The target was the bacterial phosphocarrier protein HPr.

Target sequence: MAERELTISNKLGLHARASAKLVQLASRYKAAVFISARGREVNAKSIMGLMLLAAPKGTPIKLRTDGEDADAALAAAVDLFERKFDEGE

Starting nanobody, numbered sequentially along the chain: QVQLVESGGGLVQPGGSLRLSCVASGFPISTGINNWFRQAPGKEREFVAGVLRDDDLPYYADSVKGRFTVSRDDAKNTVYLQMNSLKPEDTGVYYCKRIDDRTLDVLWGQGTQVTVSS

Predicted complex (target, then binder):
């Protein structure tokens, strides 16, 4: 089990395209991937879960991974947030 | 000590090509995520291209897709960025960045200047 706290930095936040990228990335790993924001934890492999968070730029979040490749999954998810979902801003 | 050292930058005409290298020391590049970022004067550092740990699956910013290719040579402990069809807006300092899979420690190189101008 691994976890990391960070703040959403892309301009549009966890909108539909960013959420789809997170689902696609997380789904490459065997580990369970969760994201928490504003007192709610959802499955990062579920587009419906992510869209319910609707977390804007500036929202504190926690990523949590559990399973065989949990460390690699966490690193990949942190990287996606830190490169602003490839959105430039 | 651990470090990343970029090389291959220079002055090139629009439409030209450059190949950047990022040589890692003190750790195997296969144990983390390897990204290229760039920074133009007066702008924030922006993501350009990257490659995940044991996957040969690259990721690209929309602005460079189809023109740039990132690759990795684990035997030489080096990450490459092949830049084709260069434009003046590609001008900037190019940095390589590594995220360790296990510790999440971030390492940046010192940067290499790329200038695209006639």
């Amino acid at each position: 089990m691994a976890e990391r706290e960070l703040t959403i930095s892309n301009k549009l936040g966890l909108h539909a395209r960013a959420s789809a990228k997170l689902v696609q990335l997380a789904s490459r790993y065997k580990a369970a991937v969760f994201i928490s924001a504003r007192g709610r934890e959802v499955n990062a492999k579920s587009i419906m879960g992510l869209m319910l968070l609707a977390a804007p730029k500036g929202t504190p979040i926690k990523l949590r991974t559990d399973g065989e490749d949990a460390d690699a999954a966490l690193a990949a998810a942190v990287d996606l947030f830190e490169r602003k979902f490839d959105e430039g801003e | 000590q651990v470090q990343l050292v970029e090389s291959g930058g220079g002055l090139v005409q629009p439409g030209g090509s450059l190949r950047l290298s990022c040589v890692a020391s003190g750790f195997p590049i296969s144990t983390g995520i390897n990204n290229w970022f760039r920074q133009a004067p007066g702008k924030e550092r922006e993501f350009v291209a990257g490659v995940l740990r044991d996957d040969d699956l690259p990721y690209y910013a929309d602005s460079v897709k189809g023109r740039f290719t990132v690759s990795r040579d684990d035997a030489k402990n080096t990450v490459y960025l092949q830049m084709n069809s260069l434009k003046p807006e590609d001008t900037g300092v190019y940095y390589c960045k590594r995220i360790d899979d296990r510790t999440l420690d971030v390492l940046w190189g010192q940067g290499t200047q790329v200038t695209v101008s006639s």

Every structure and binding verdict here was predicted by computation, and none was measured.

## Variant 1: Positions 58 and 99

Pro58Thr/Ile99Leu was predicted to make the nanobody bind HPr better. In its CDR3 loop, Ile99 had rested against the target's Asp79, while Leu99 also reached Ala75 and Val78, hydrophobic helix residues that suit a leucine. Neither proline nor threonine made a lasting contact at CDR2 position 58, although neighboring Leu57 now leaned on HPr's Arg28. With both substitutions carried forward, this became the current lead.

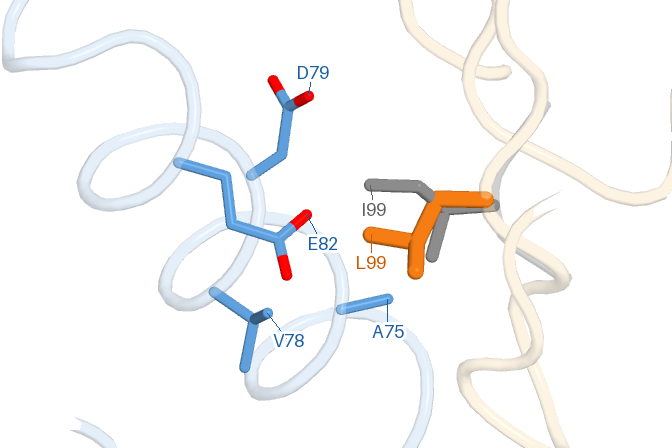
Ile99Leu beside HPr's Ala75, Val78, Asp79 and Glu82, with the old side chain in gray, the new one in orange and target residues in blue. Dashes in these pictures mark polar contacts in a single prediction; a bond that most other predictions lack is treated as absent in the text.

## Variant 2: Positions 35 and 54

With Asn35Tyr/Asp54Arg in place, the binder appeared in the model to fall far short of the current lead. Asn35 in CDR1 had hydrogen-bonded to the target's Asp79, whereas Asp54 in CDR2 had no regular partner. The variant could not be placed reliably on HPr, so it is only a guess that the bulky tyrosine disrupted a snug polar contact.

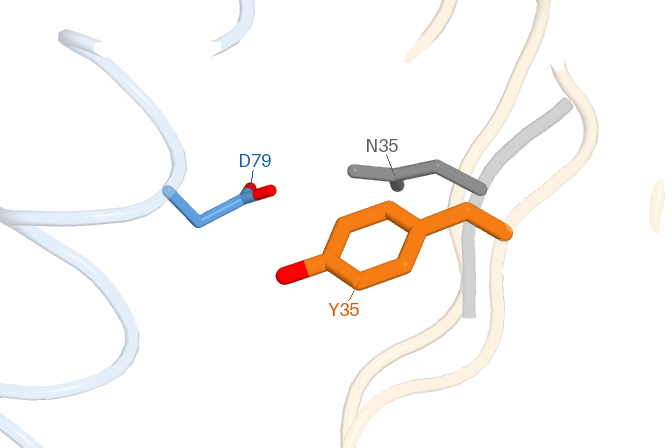
Asn35Tyr with the target's Asp79.

## Variant 3: Positions 35 and 104

According to the model, Asn35Gly/Leu104Ser likely weakened binding greatly. Glycine removed the side chain that had bonded to HPr's Asp79, and serine replaced a CDR3 leucine that had nestled against the target's Arg4, Leu74 and Ala75. Either loss could have mattered, but again no trustworthy bound structure emerged.

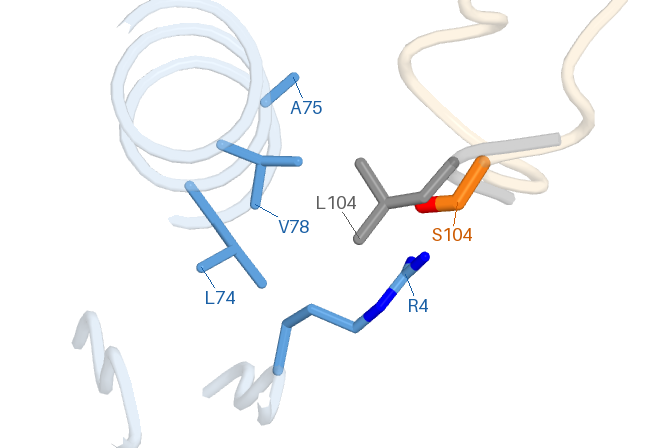
Leu104Ser, overlaid on the earlier design's pose, with HPr's Arg4, Leu74, Ala75 and Val78.

## Variant 4: Positions 33 and 59

Under Ile33Leu/Tyr59Phe, the interface was expected to become much weaker. Modest as these substitutions look, the nanobody shifted on HPr. CDR1 residue 33 kept the target's Asp79 but lost Ala75, and CDR2 residue 59 moved from the target's Arg83 to Leu25.

The binder's Phe37 and Leu52 found new contacts, but its Lys97 lost a salt bridge to HPr's Glu82, and its Leu99 left HPr's Val78 and Asp79. The new packing apparently could not compensate.

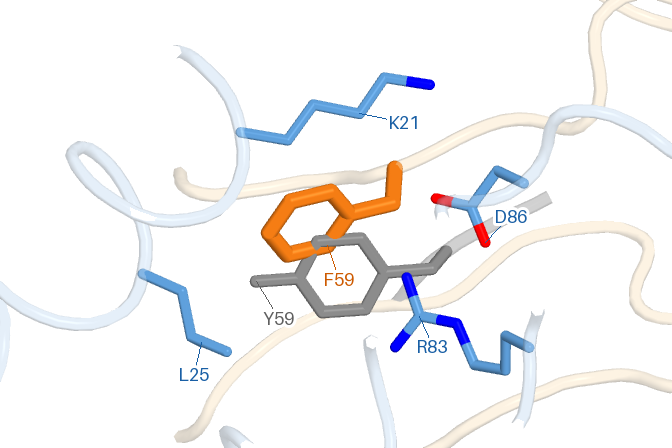
Tyr59Phe with the target's Lys21, Leu25, Arg83 and Asp86.

## Variant 5: Positions 101 and 106

Asp101Val/Val106Arg was predicted to enhance affinity. In CDR3, Asp101 had only grazed the target's Asp71 and Ala75. Valine settled against HPr's Ala72 and Ala75, giving those small nonpolar residues a fitting partner and removing a negative charge near an acid.

Val106 had scarcely reached HPr's Glu82, but arginine formed a salt bridge with it, despite lying near the target's positively charged Arg4. Either change may have helped, and both went into the new current lead.

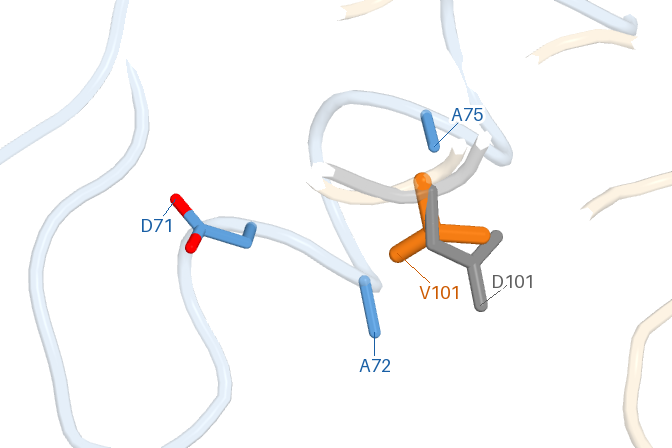
Asp101Val with HPr's Asp71, Ala72 and Ala75.

## Variant 6: Positions 57 and 102

In the model, Leu57Glu/Arg102Lys left the binder about as sticky toward HPr as before. Leu57 in CDR2 had lain against the target's Arg28, but glutamate only brushed it, forming no salt bridge despite the opposite charge. In CDR3, lysine had as little contact with HPr's Asp71 as arginine had. The current lead stayed unchanged.

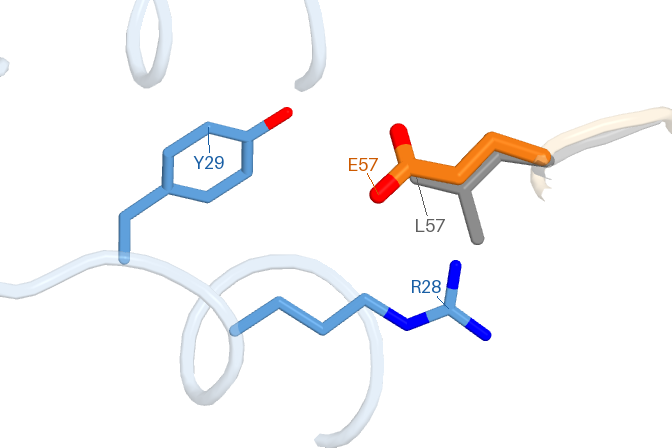
Leu57Glu with the target's Arg28 and Tyr29.

## Variant 7: Positions 33 and 97

Ile33Leu/Lys97Pro was predicted to make the nanobody bind far worse. Leu33 preserved the isoleucine's contacts with HPr's Ala75 and Asp79. Proline, however, gave up Lys97's salt bridge to the target's Glu82 and may have distorted the base of CDR3. The binder's Leu99 lost HPr's Val78, even as its Arg106 gained a salt bridge to HPr's Asp79. Proline looked the likelier cause, though Ile33Leu had also been in variant 4.

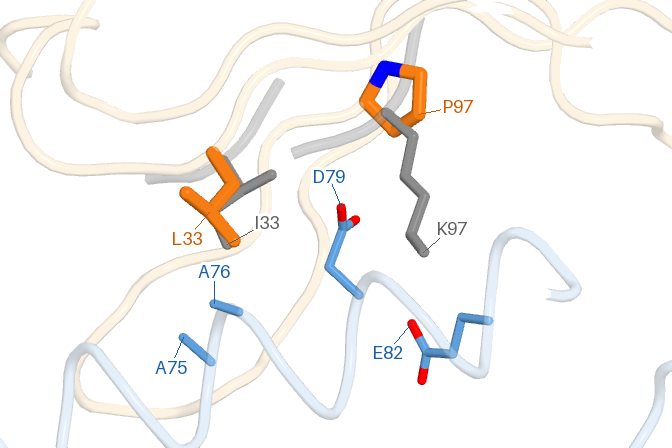
Ile33Leu/Lys97Pro with HPr's Ala75, Ala76, Asp79 and Glu82.

## Variant 8: Positions 104 and 106

With Leu104Val/Arg106Thr in place, the binder was expected to underperform the current lead. Val104 stayed against the target's Arg4 and Leu74, traded Ala75 for Val78, and added a backbone hydrogen bond to Arg4. The short, neutral Thr106 hardly reached HPr's Glu82, so the missing salt bridge was a plausible cost.

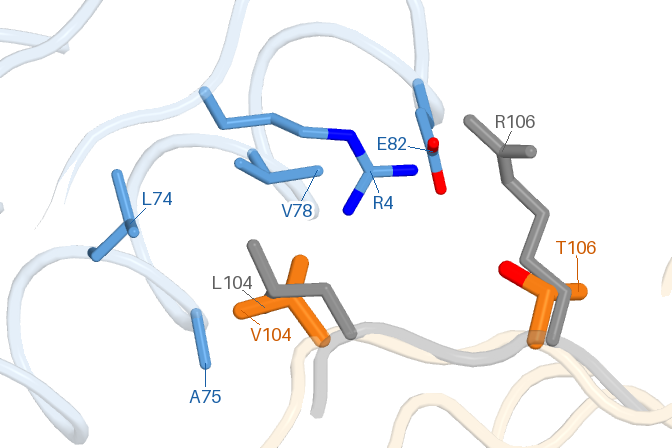
Leu104Val/Arg106Thr with the target's Arg4, Leu74, Ala75, Val78 and Glu82.

## Variant 9: Positions 57 and 106

The model suggested that Leu57Gln/Arg106Phe likely diminished binding. Gln57 rested against HPr's Arg28, as leucine had. Phe106 lay against the target's Glu82 and relieved the like-charge pairing with its Arg4, but could not form a salt bridge. That hinted that the attraction at position 106 was worth more than the repulsion cost.

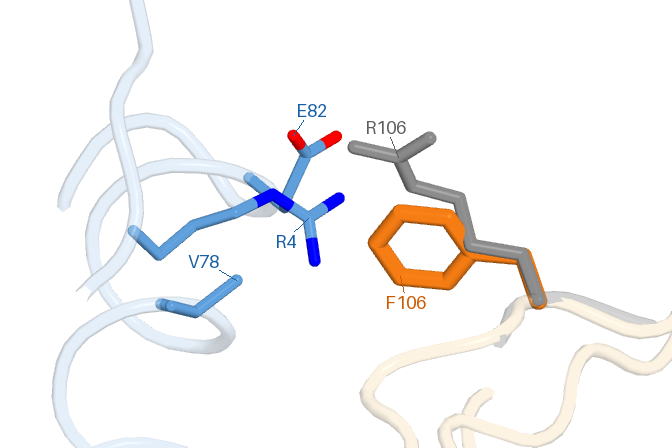
Arg106Phe with HPr's Arg4, Val78 and Glu82.

## Variant 10: Positions 57 and 104

Under Leu57Tyr/Leu104Gln, the modeled interface became weaker. Tyr57 maintained the contact with the target's Arg28. Gln104 still touched HPr's Leu74 and Ala75, but swapped leucine's packing on Arg4 for a backbone hydrogen bond. A polar amide may have been a poor match for this largely nonpolar patch, though the tyrosine could also have contributed.

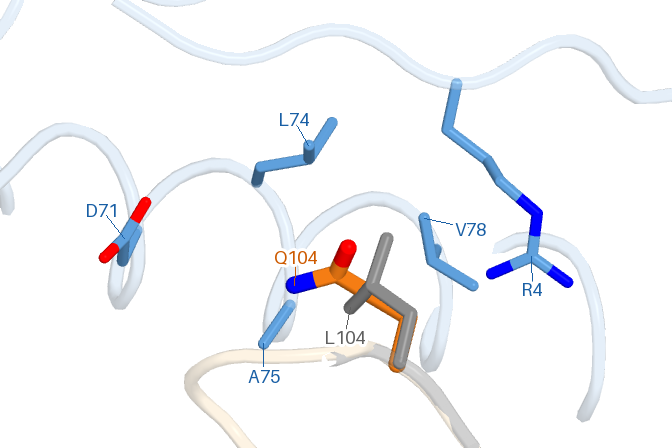
Leu104Gln with the target's Arg4, Asp71, Leu74, Ala75 and Val78.

## Variant 11: Positions 33 and 99

Ile33Met/Leu99Phe was predicted to reduce affinity sharply. Met33 kept HPr's Ala75 and Asp79 and added Ala76, while Phe99 touched the target's Ala75, Val78 and Asp79 just as leucine had. The contacts did not explain the drop. One possibility was crowding, since both new side chains bore on the same stretch of helix.

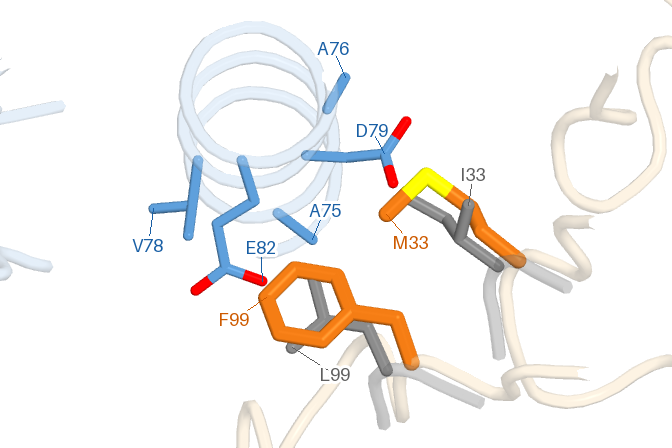
Ile33Met/Leu99Phe with HPr's Ala75, Ala76, Val78, Asp79 and Glu82.

## Variant 12: Positions 57 and 106

Leu57Ser/Arg106Tyr rendered the binder less sticky toward HPr in the prediction. Ser57 replaced leucine's packing on the target's Arg28 with a hydrogen bond, and the binder's Asp55 formed a salt bridge to that arginine. Tyr106 lay against HPr's Glu82 and hydrogen-bonded to it. Like threonine and phenylalanine, it lacked arginine's charge, strengthening the inference that a positive side chain suited this spot.

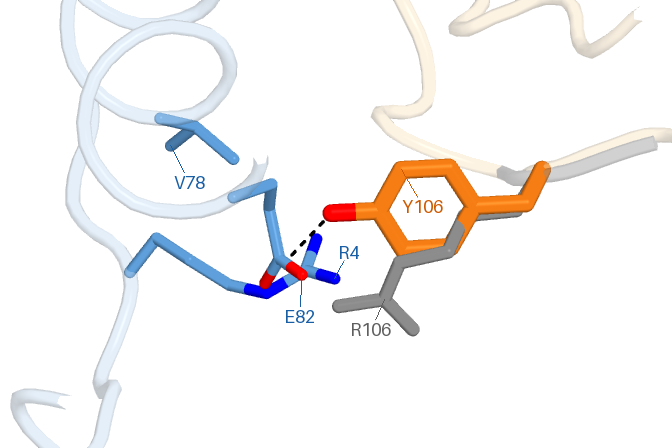
Arg106Tyr with the target's Arg4, Val78 and Glu82.

## Variant 13: Positions 55 and 57

Asp55Ile/Leu57Glu was predicted to make the nanobody bind better. In the current lead, Asp55 had no stable partner. Ile55 lay against the target's Arg28 and Tyr29 and made a backbone hydrogen bond to Arg28, while Glu57 turned leucine's packing on that arginine into a salt bridge. Elsewhere in CDR2, Leu52 met HPr's Ala76, and Asp54 both packed against and hydrogen-bonded to HPr's Tyr29.

Glu57 had formed no such bridge in variant 6, so the isoleucine may have seated the loop where the charges could pair. This became the current lead.

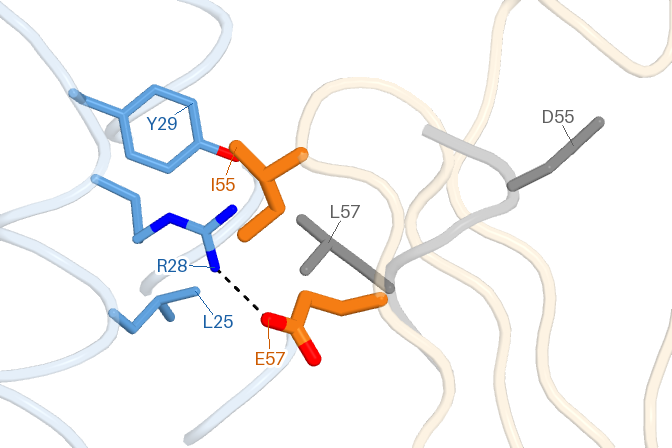
Asp55Ile/Leu57Glu with HPr's Leu25, Arg28 and Tyr29, the old binder overlaid on the new pose.

## Variant 14: Positions 57 and 59

With Glu57Lys/Tyr59Gln in place, the binder appeared to trail the current lead in predicted binding. Lys57 put a positive charge beside HPr's Arg28 where a salt bridge had been, and the binder's Ile55 lost its backbone hydrogen bond to that residue. Gln59 kept the tyrosine's contact with the target's Arg83, leaving charge reversal as the simplest explanation.

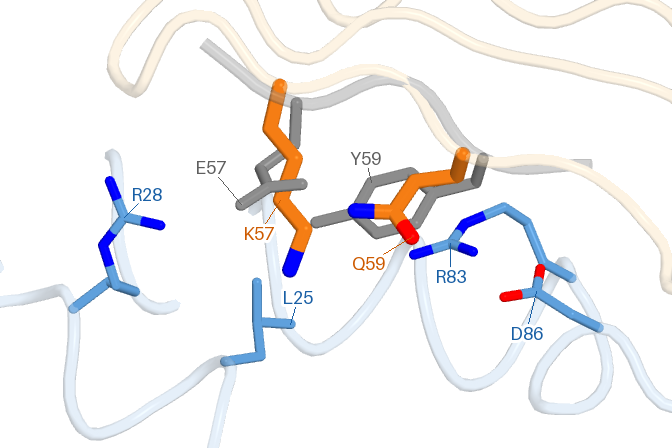
Glu57Lys/Tyr59Gln with the target's Leu25, Arg28, Arg83 and Asp86.

## Variant 15: Positions 55 and 104

By the model's account, Ile55Leu/Leu104Tyr likely weakened binding. Leu55 held none of isoleucine's contacts with HPr's Arg28 and Tyr29, suggesting that shape mattered as well as hydrophobicity. Tyr104 kept leucine's partners, added the target's Val78 and hydrogen-bonded to the backbone of its Ala75. Yet the binder's Leu99, Val101 and Arg106 all lost some packing, perhaps displaced by the larger ring.

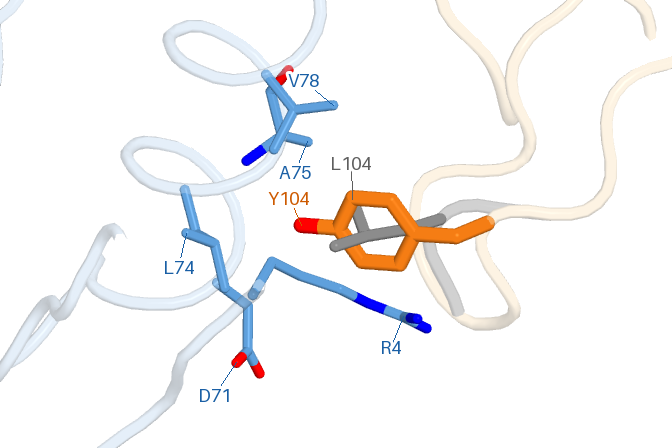
Leu104Tyr with HPr's Arg4, Asp71, Leu74, Ala75 and Val78.

## Variant 16: Positions 52 and 102

Under Leu52Asp/Arg102Lys, the interface was expected to weaken. Leu52 had covered the target's Ala76, whereas aspartate only skimmed Ala76 and Tyr29, and the binder's Asp54 lost its hold on that tyrosine. Lys102 gained a salt bridge to HPr's Asp71, which arginine had hardly touched, but this apparently did not offset the loosening of CDR2.

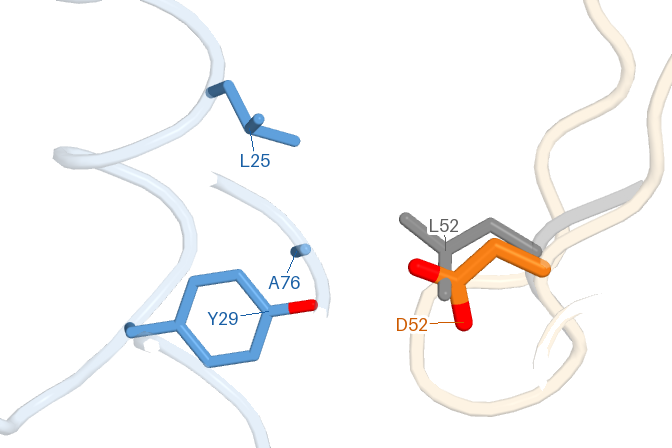
Leu52Asp with the target's Leu25, Tyr29 and Ala76.

## Variant 17: Positions 54 and 99

Asp54Leu/Leu99Ile was predicted to be strongly affinity-reducing. Leu54 packed against HPr's Tyr29 and Ala72 but could not make aspartate's hydrogen bond to the tyrosine, and the binder's Ile55 lost its backbone bond to HPr's Arg28. Returning to Ile99 kept the target's Asp79 but gave up Val78. This echoed variant 1, suggesting that leucine's shape reached across the helix better.

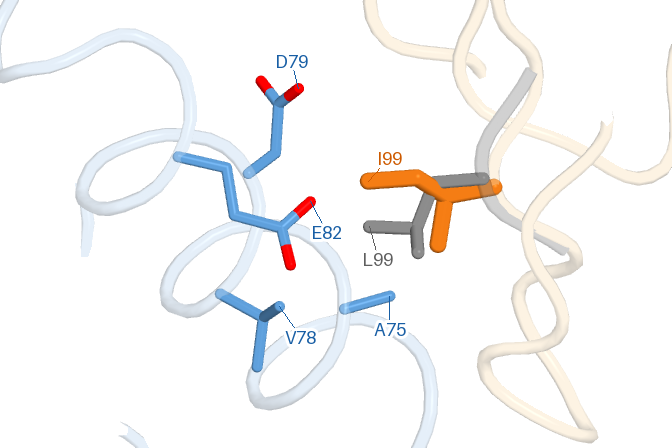
Leu99Ile with HPr's Ala75, Val78, Asp79 and Glu82.

## Variant 18: Positions 52 and 54

In the model, Leu52Asn/Asp54Leu made the binder no more or less sticky toward HPr. Leu54 let go of the target's Tyr29 and only grazed Ala72. Asn52 left HPr's Ala76 and took over the hydrogen bond to Tyr29, while the binder's Ile33 picked up Ala76. These handovers may explain why Asp54Leu was tolerated here. The current lead was retained.

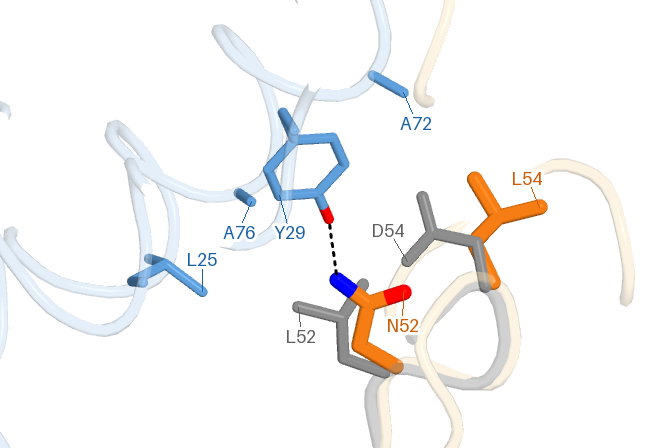
Leu52Asn/Asp54Leu with the target's Leu25, Tyr29, Ala72 and Ala76.

## Variant 19: Positions 55 and 104

Ile55Ala/Leu104Asn was predicted to make the nanobody bind far worse. Ala55 lost isoleucine's contacts with HPr's Arg28 and Tyr29, and the binder's Leu52 and Asp54 also came away from the target. Polar Asn104 merely brushed HPr's Arg4, Leu74, Ala75 and Val78. Removing hydrophobic bulk probably loosened both CDR2 and CDR3.

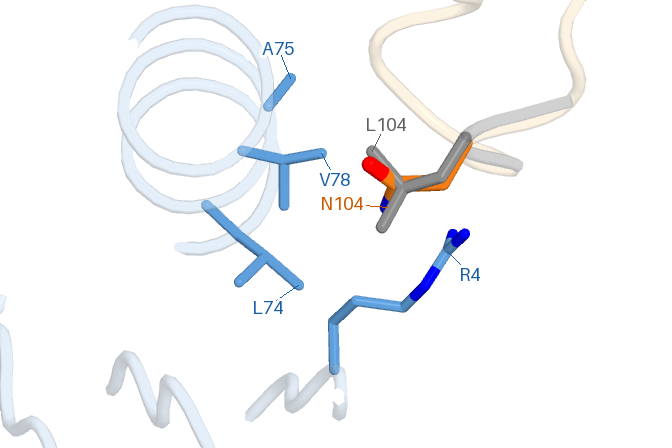
Leu104Asn with HPr's Arg4, Leu74, Ala75 and Val78.

## What HPr wants from a binder

The best design overall was variant 13, carrying Asp55Ile/Leu57Glu/Pro58Thr/Ile99Leu/Asp101Val/Val106Arg. Its interface was modeled confidently, and its predicted binding was far better than the starting nanobody's.

Final sequence: QVQLVESGGGLVQPGGSLRLSCVASGFPISTGINNWFRQAPGKEREFVAGVLRDIDETYYADSVKGRFTVSRDDAKNTVYLQMNSLKPEDTGVYYCKRLDVRTLDRLWGQGTQVTVSS

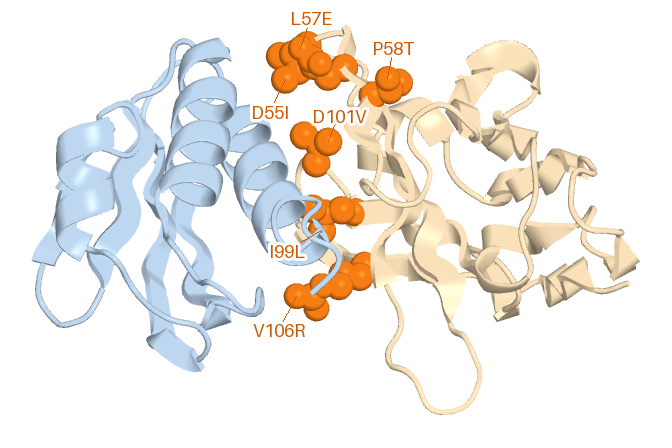
The final complex, with HPr in pale blue, the nanobody in pale orange and side chains that differ from the start as orange spheres.

The predictions favored closely fitting aliphatic side chains over the helical surface formed by HPr's Ala72, Leu74, Ala75 and Val78, supplied by the binder's Ile33, Leu99, Val101 and Leu104. Alongside these, they favored Asn35 hydrogen-bonding to the target's Asp79, and the positive Lys97 and Arg106 facing its Glu82.

At HPr's Arg28 and Tyr29, the preferred arrangement was a branched, hydrophobic Ile55, an acidic Glu57 and a hydrogen-bonding partner for the tyrosine at binder position 54 or 52. The binder's Phe47 and Tyr59 also lay against the target's Arg83, and its framework Glu44 paired with HPr's Lys84, though positions 44 and 47 were never varied.

Because substitutions came in pairs, individual effects remained inferences. Still, the predictions argued against polar or aromatic replacements for Leu104, neutral residues at 106, proline at 97, an acid at 52 and a positive charge at 57. Even swaps between isoleucine and leucine called for caution: the modeled interface favored isoleucine at binder positions 33 and 55, and leucine at 99.